Designing a nanobody against a Roseibium alexandrii head-tail adaptor

We start with a nanobody of 113 residues that meets its target with both its binding loops and its framework. Here is its sequence: QVQLVESGGGLVQPGRSLRLSCAASGYIFFGYRMAWYRQAPGKQRELVASIRFYRPATYADSVKGRFTISRDNGKNTVYLQMNSLKPEDTAVYYCNVRGPRYWGQGTQVTVSS

The target is the head-tail adaptor from Roseibium alexandrii: MLDVSLAVGALAKTVVLKTRDAGEYDQNGNWIAGAETSQNIQATVQPMRGRQLEDLPEGIRTEAKWLIWSRWDLAVDDHIETGGETYRVMYVWPREEGGFTRGVLGLTS

Computed backbone of the complex, before any changes:
């Protein structure tokens, strides 16, 4: 089991966090996605193993790919760009007392 | 599958308050953005307020200071407290969950003398 303090500090790398505002309908009834903002954050990203998948809500198990740890606040439906790919934050555990967030990344849609 | 059920709408006089509730059932993770939208007759559905884990709530300018969105940490429920209601707030209010986007059936709010 990875020590979370070490994972956040020593193993962290820069990834791009993308967040998006709520969407709205335009005058023609078309859904328009909300504004997106990007920022670089430090995070540790590790592959999920099969046993870890069993701990997830059933609705996200088949799409889950990575665990992510960061001192930056993460929210479900944020996107993370790393390694040339874009992933969606699918799940976030309650924030740890050390001020870090642990979450699950999967491919978009 | 996800079901969203709004409640708490009704007919009220201007200046009064209402509290809307949205109960979610089925598979739901509270980390999803939950939002209230409203649609008045002849108008497009518009965003009223939104909330998600670890982010400040956001509000349409027309309701700031009068409406408050909140969620119950122990439940799959989000609320909209609507104070100082005006006739222009008359609309069907819809609860929404982003991605896949889920809508409830709506609850009517009518503000009239």
């Amino acid at each position: 089991m990875l020590d979370v303090s070490l994972a956040v500090g020593a193993l962290a790398k820069t990834v791009v966090l993308k967040t998006r505002d709520a969407g709205e309908y335009d005058q023609n009834g078309n859904w328009i996605a909300g504004a997106e903002t990007s920022q670089n954050i430090q995070a540790t990203v590790q592959p999920m193993r099969g046993r870890q998948l069993e701990d997830l809500p059933e609705g996200i198990r088949t799409e889950a790919k990575w665990l992510i740890w960061s001192r930056w606040d993460l929210a479900v439906d944020d996107h993370i760009e790393t390694g040339g790919e874009t992933y969606r934050v699918m799940y976030v555990w309650p924030r740890e007392e050390g001020g870090f967030t642990r979450g699950v990344l999967g491919l978009t849609s | 599958q996800v079901q969203l059920v709004e409640s708490g709408g009704g007919l009220v006089q201007p200046g009064r308050s209402l509290r809307l509730s949205c109960a979610a059932s089925g598979y739901i993770f509270f980390g999803y953005r939950m939002a209230w939208y409203r649609q008045a007759p002849g108008k497009q559905r518009e965003l009223v307020a939104s909330i998600r884990f670890y982010r400040p709530a956001t509000y349409a300018d027309s309701v700031k200071g009068r409406f408050t969105i909140s969620r119950d940490n122990g439940k799959n429920t989000v609320y909209l407290q609507m104070n100082s209601l005006k006739p222009e707030d008359t609309a069907v209010y819809y609860c929404n969950v982003r991605g896949p986007r889920y809508w409830g059936q709506g609850t009517q709010v009518t503000v009239s003398s």

All structures and outcomes here are computed, and none has been checked by experiment. Numbering runs sequentially along each chain, without an antibody scheme.

The binder's framework lies along the target's Ala22 to Trp31 stretch. In CDR1, Arg33 hydrogen-bonds to the backbone of target Arg20, and Tyr32 rests against target Val76. In CDR2, Arg52 and Arg55 pair with target Asp78, while Tyr54 reaches target Arg95. We compare each candidate with the reference, the best design so far.

We begin with R98S, in CDR3, which is predicted to stabilize the complex. The arginine only grazes target Asp77, whereas serine hydrogen-bonds to it, so a short polar group seems to fit better than a long positive one. Binder Arg52 and Arg55 also gain salt bridges to target Asp73. This becomes the reference.

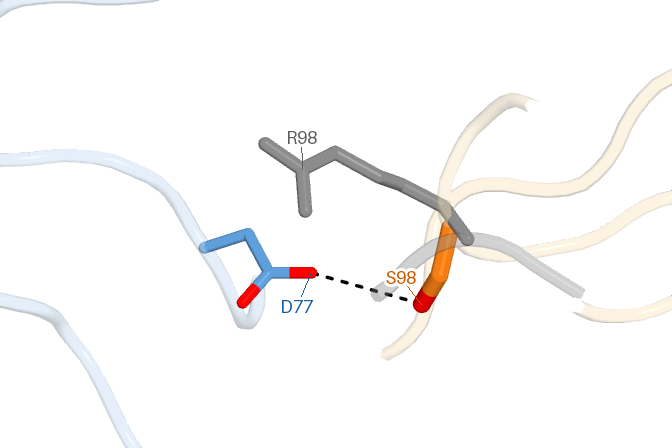
R98S beside target Asp77, with the old side chain gray, the new one orange and the target blue. The close-ups each come from a single predicted structure, whose polar contacts are dashed; the description keeps to bonds found in a majority of the models.

With R52I+G99D, predicted binding is stronger. Position 52 trades salt bridges to target Asp73 and Asp78 for nonpolar contact with target Ala75, and binder Arg55 takes over the pairing with Asp78. Where Gly99 only brushes target Trp31, aspartate lies against the ring and hydrogen-bonds to the backbone of target Gly23. Either change could be responsible, and we carry both forward.

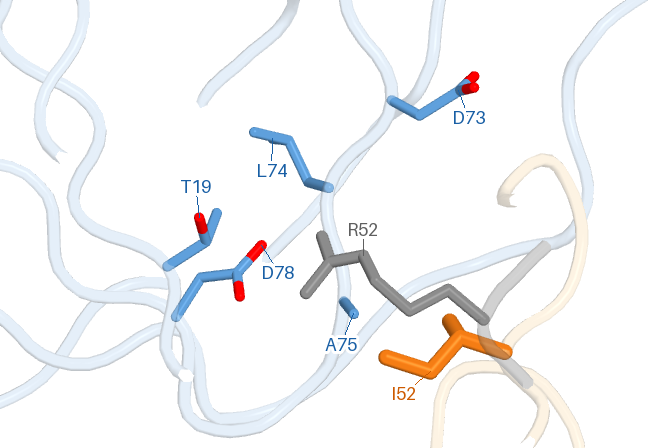
R52I among target Asp73, Ala75 and Asp78.

R33H is predicted to destabilize the complex greatly. Arginine bonds to the backbone of target Arg20 and lies against target Ala22; with histidine, no reliable pose emerges. The shorter side chain probably cannot span that distance, and Arg33 stays.

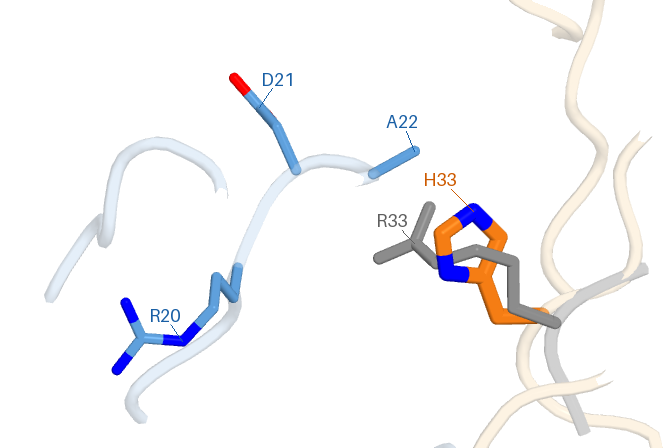
R33H near target Arg20, Asp21 and Ala22.

Y27W leaves predicted binding about the same. Either ring rests on target Pro57, so the larger one appears to add little. Binder Gln44 loses its bond to the backbone of target Gln27, and we keep the reference.

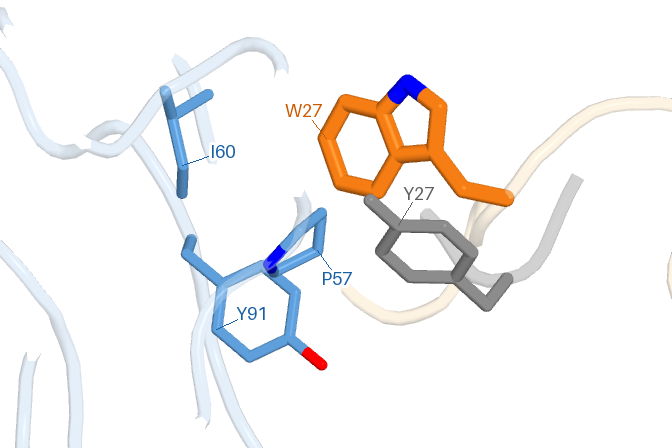
Y27W with target Pro57, Ile60 and Tyr91.

For R33N, predicted binding is far weaker. Asparagine can donate hydrogen bonds, yet the binder has no dependable placement. The contacts with target Arg20 and Ala22 likely need arginine's length or charge as well.

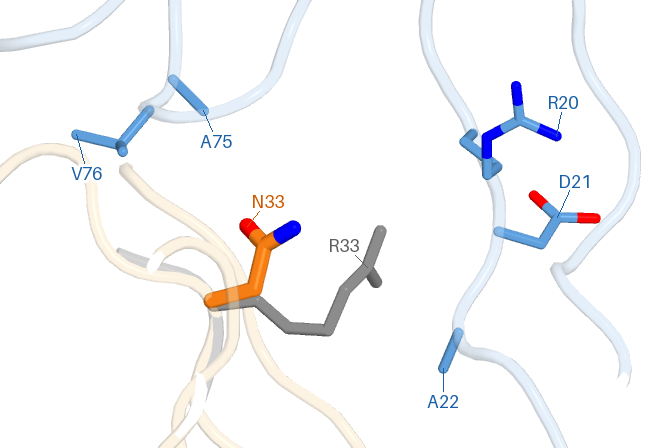
R33N with target Arg20, Ala22 and Val76.

Next comes Y54K+D99L, predicted to destabilize the complex markedly. Lys54 still touches target Asp73 but gives up tyrosine's packing and backbone bond at target Arg95. Leu99 leaves target Gly23 and Trp31 and sets a greasy side chain against the charged target Asp77. Both look costly, though we cannot separate them.

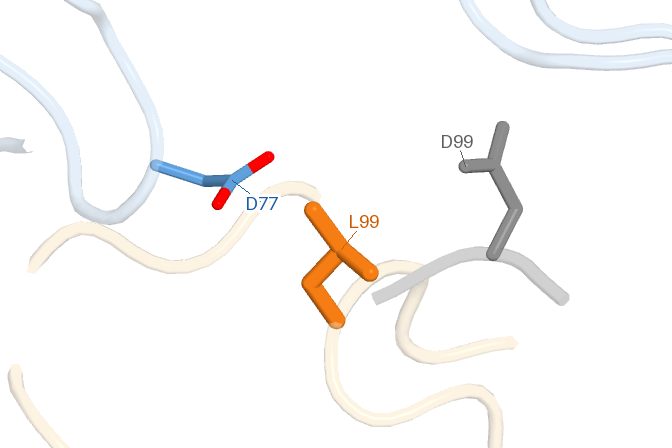
D99L beside target Asp77.

R55K+D99E makes predicted binding much weaker. Both charges are preserved, but the complex cannot be modelled with confidence. Arg55 holds target Asp73 and Asp78 with a forked group that lysine lacks, and glutamate may be too long for Asp99's place by target Gly23. Shape seems to matter at one or both sites.

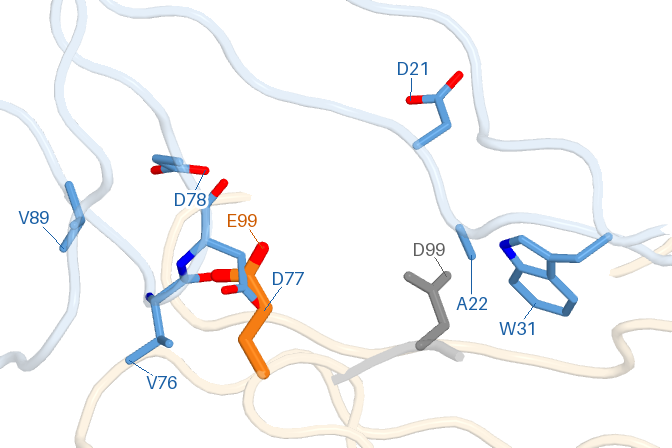
D99E among target Ala22, Trp31 and Asp77.

Now take F30D, where predicted binding is far weaker. The phenylalanine lies across target Val92, Trp93 and Pro94, while aspartate scarcely reaches the proline. A small charged group is presumably a poor cover for this nonpolar patch.

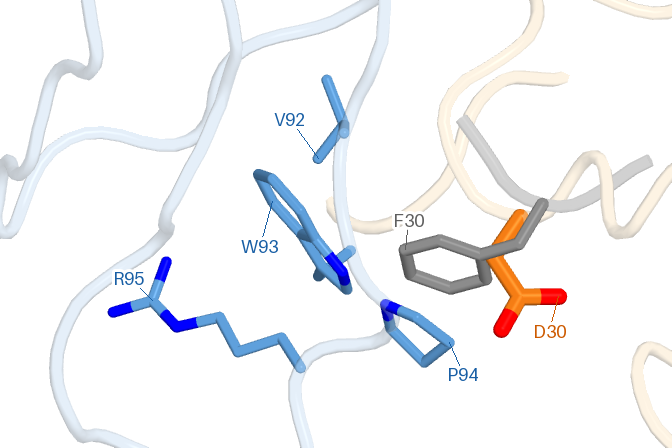
F30D beside target Val92, Trp93 and Pro94.

S50N+Y54A is predicted to destabilize the complex severely. Asn50 makes fuller contact with target Ala22 than serine does, but binder Arg33 loses its own contact there. Ala54 lets go of target Arg95, and binder Ile52 leaves target Ala75. Crowding at 50, the missing ring at 54, or both could explain it.

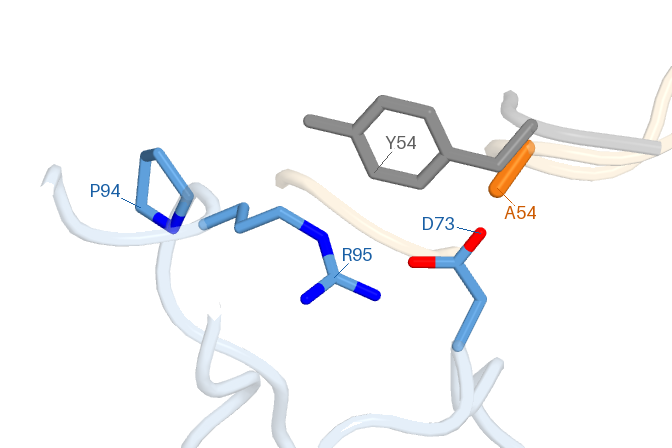
Y54A with target Asp73, Pro94 and Arg95.

Predicted binding is weaker with Y27F+F30E. Phe27 does not maintain the contact with target Pro57, and Glu30 keeps target Pro94 but loses Val92 and Trp93. This fits a preference for a nonpolar ring at 30, although position 27 may contribute.

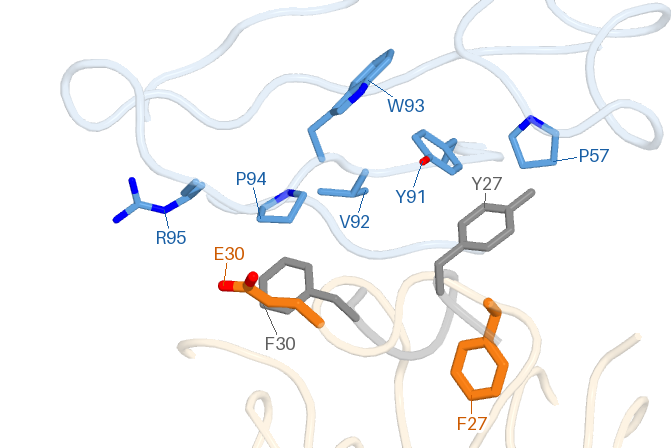
Y27F+F30E with target Pro57, Val92, Trp93 and Pro94.

Y54K+S98Y is predicted to destabilize the complex. Lysine again loses target Arg95, and Tyr98 leans on target Asp77 without serine's hydrogen bond. Each change removes a bond, so either may be at fault.

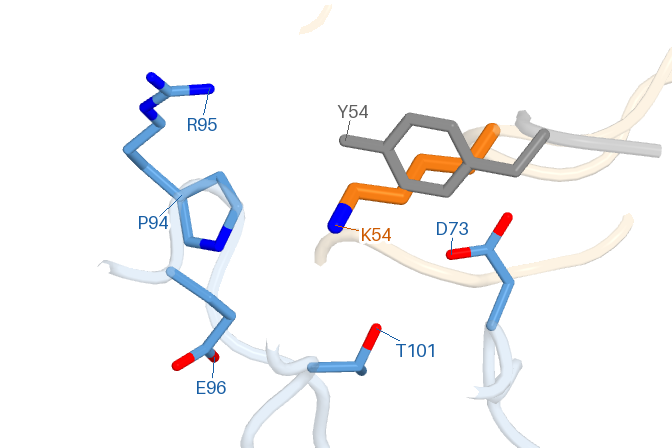
Y54K near target Asp73, Pro94 and Arg95.

S98A+D99T gives much weaker predicted binding. Alanine has no hydroxyl to offer target Asp77. Thr99 picks up that bond but abandons target Gly23 and Trp31, and binder Pro100 also comes off Trp31 as binder Arg101 moves onto it. The rearranged contacts apparently do not repay the losses.

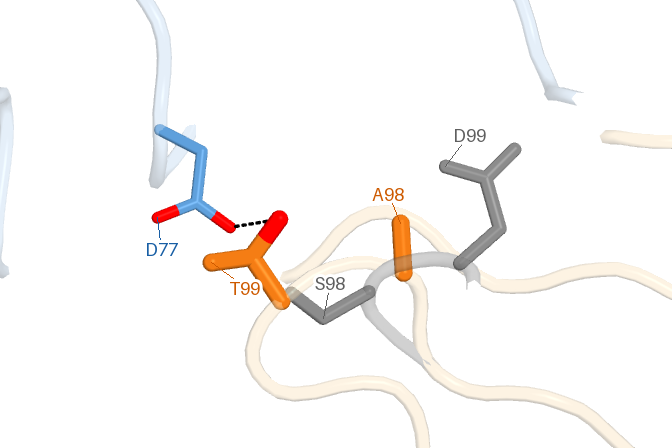
S98A+D99T beside target Asp77.

Y27K+I28D is predicted to stabilize the complex. The direct contacts do not explain why: Lys27 loses target Pro57, and Asp28 just grazes target Tyr91, where isoleucine has no lasting contact. Binder Arg101 is no longer close to target Arg88, which may ease repulsion. Both changes enter the reference.

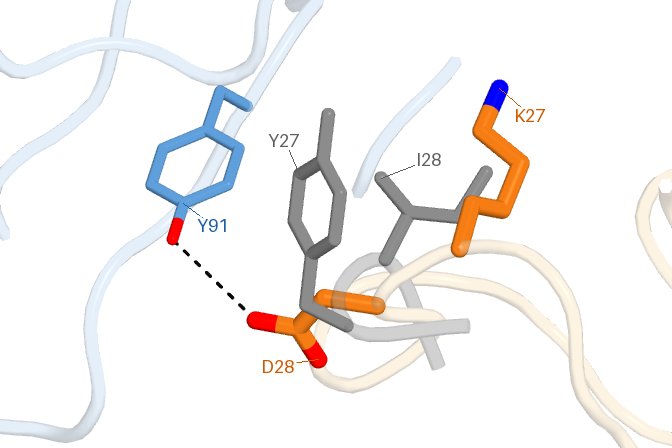
Y27K+I28D near target Tyr91.

With A57T+P100T, predicted binding is far weaker. Neither residue at 57 holds a contact with the target, and threonine at 100 sits against target Trp31 as proline does. The contacts leave this result unexplained.

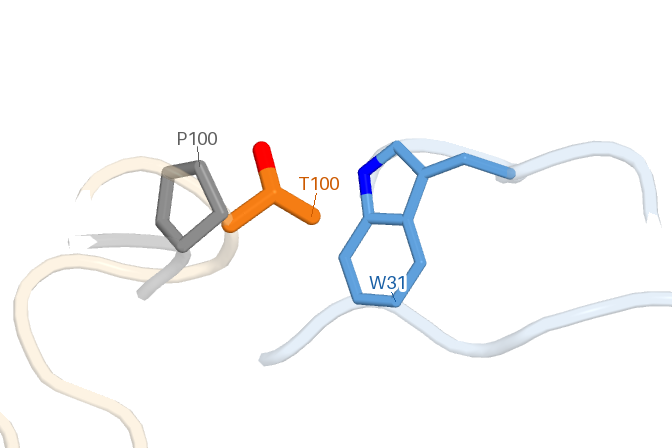
P100T beside target Trp31.

P100T alone leaves predicted binding essentially unchanged. Threonine keeps the contact with target Trp31, though binder Trp103 loses its own. That points to A57T, alone or in combination, as the source of the previous loss. Pro100 stays.

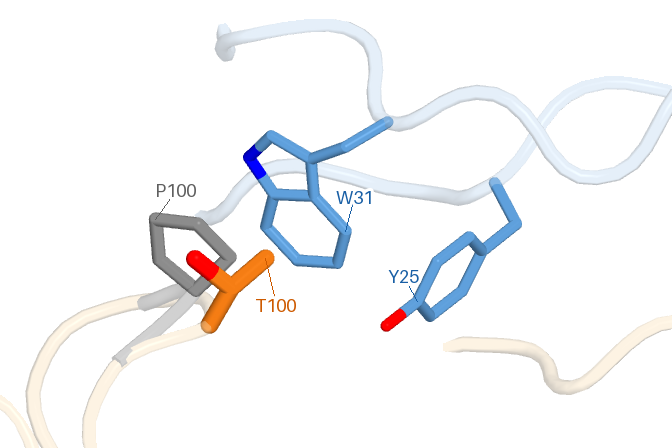
P100T with target Tyr25 and Trp31.

R33E is predicted to destabilize the complex sharply. No trustworthy pose replaces the one in which arginine grips target Arg20 and Ala22. Glutamate cannot donate that hydrogen bond, and its charge is probably unwelcome on this acidic surface.

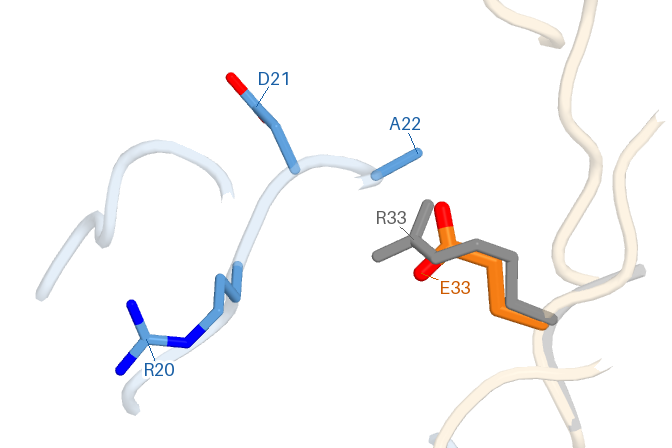
R33E near target Arg20, Asp21 and Ala22.

For S98D, predicted binding is weaker. Aspartate drops the bond to target Asp77 and only skims target Trp31, while binder Asp99 loses its bond to target Gly23. Repulsion among the acids plausibly shifts the loop.

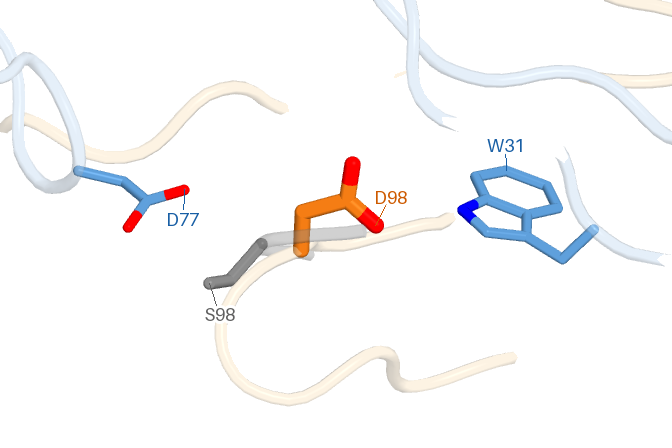
S98D with target Trp31 and Asp77.

Y32I is predicted to destabilize the complex. Both side chains touch target Val76, but binder Ser98 loses its bond to target Asp77. The tyrosine may therefore help hold CDR3 in position.

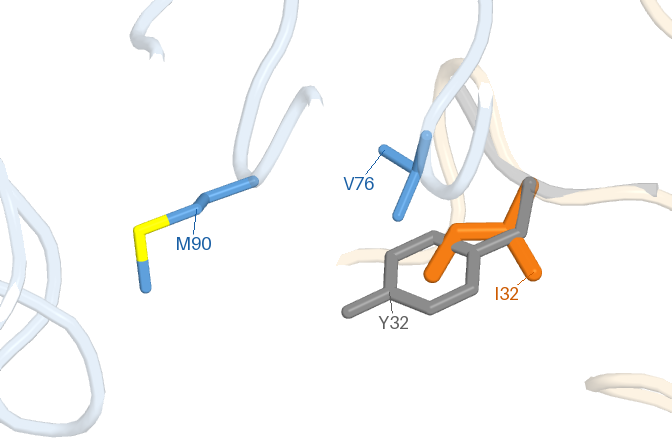
Y32I beside target Val76 and Met90.

K27Y+P100T makes no clear difference to predicted binding. Tyr27 regains target Pro57, Thr100 stays on target Trp31, and binder Arg101 again approaches target Arg88. Since P100T alone is neutral, this suggests that the earlier gain owes more to Asp28 than to Lys27 or to eased repulsion. The reference stands.

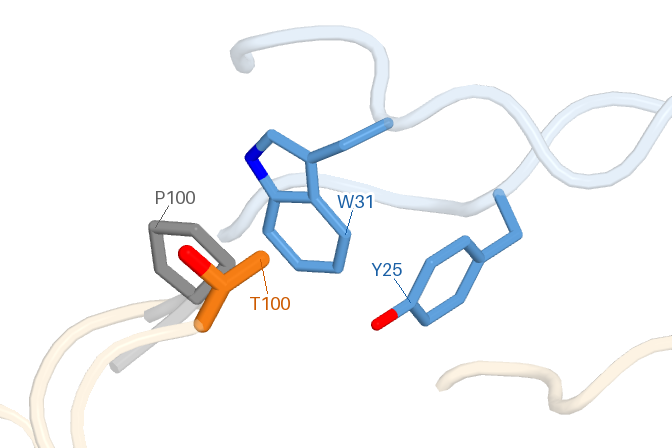
P100T near target Tyr25 and Trp31.

The best design overall carries Y27K+I28D+R52I+R98S+G99D. Its interface is modelled with confidence, and its predicted binding is far stronger than that of the starting design. Here is its sequence: QVQLVESGGGLVQPGRSLRLSCAASGKDFFGYRMAWYRQAPGKQRELVASIIFYRPATYADSVKGRFTISRDNGKNTVYLQMNSLKPEDTAVYYCNVSDPRYWGQGTQVTVSS

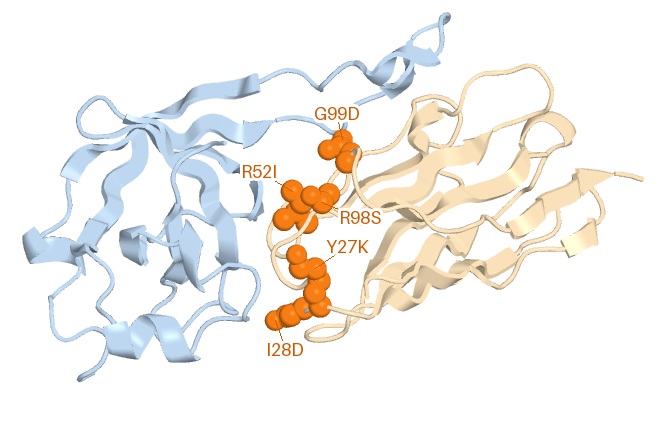
The final complex, with the target pale blue, the binder pale orange and the changed side chains as orange spheres.

So what does this target want from a binder? In CDR1, the predictions favor arginine at 33, reaching the backbone of target Arg20, with aromatic rings at 30, over target Trp93 and Pro94, and at 32, against target Val76. Position 27 is tolerant, and aspartate at 28 may help. In CDR2, they favor Ile52 on target Ala75, Tyr54 bonded to target Arg95, and Arg55 bridging target Asp73 and Asp78, though that evidence comes from paired changes.

In CDR3, they favor a small hydrogen-bond donor, Ser98, facing target Asp77 and, again from paired changes, Asp99 at target Gly23 and Trp31. Binder Tyr37, Pro100 and Trp103 complete the packing around that tryptophan, with threonine tolerated at 100. The predictions argue against replacing Arg33, putting acids at 30 or 98, removing the ring at 54, and probably threonine at 57. They also caution against assuming that a side chain of the same charge will do the same job.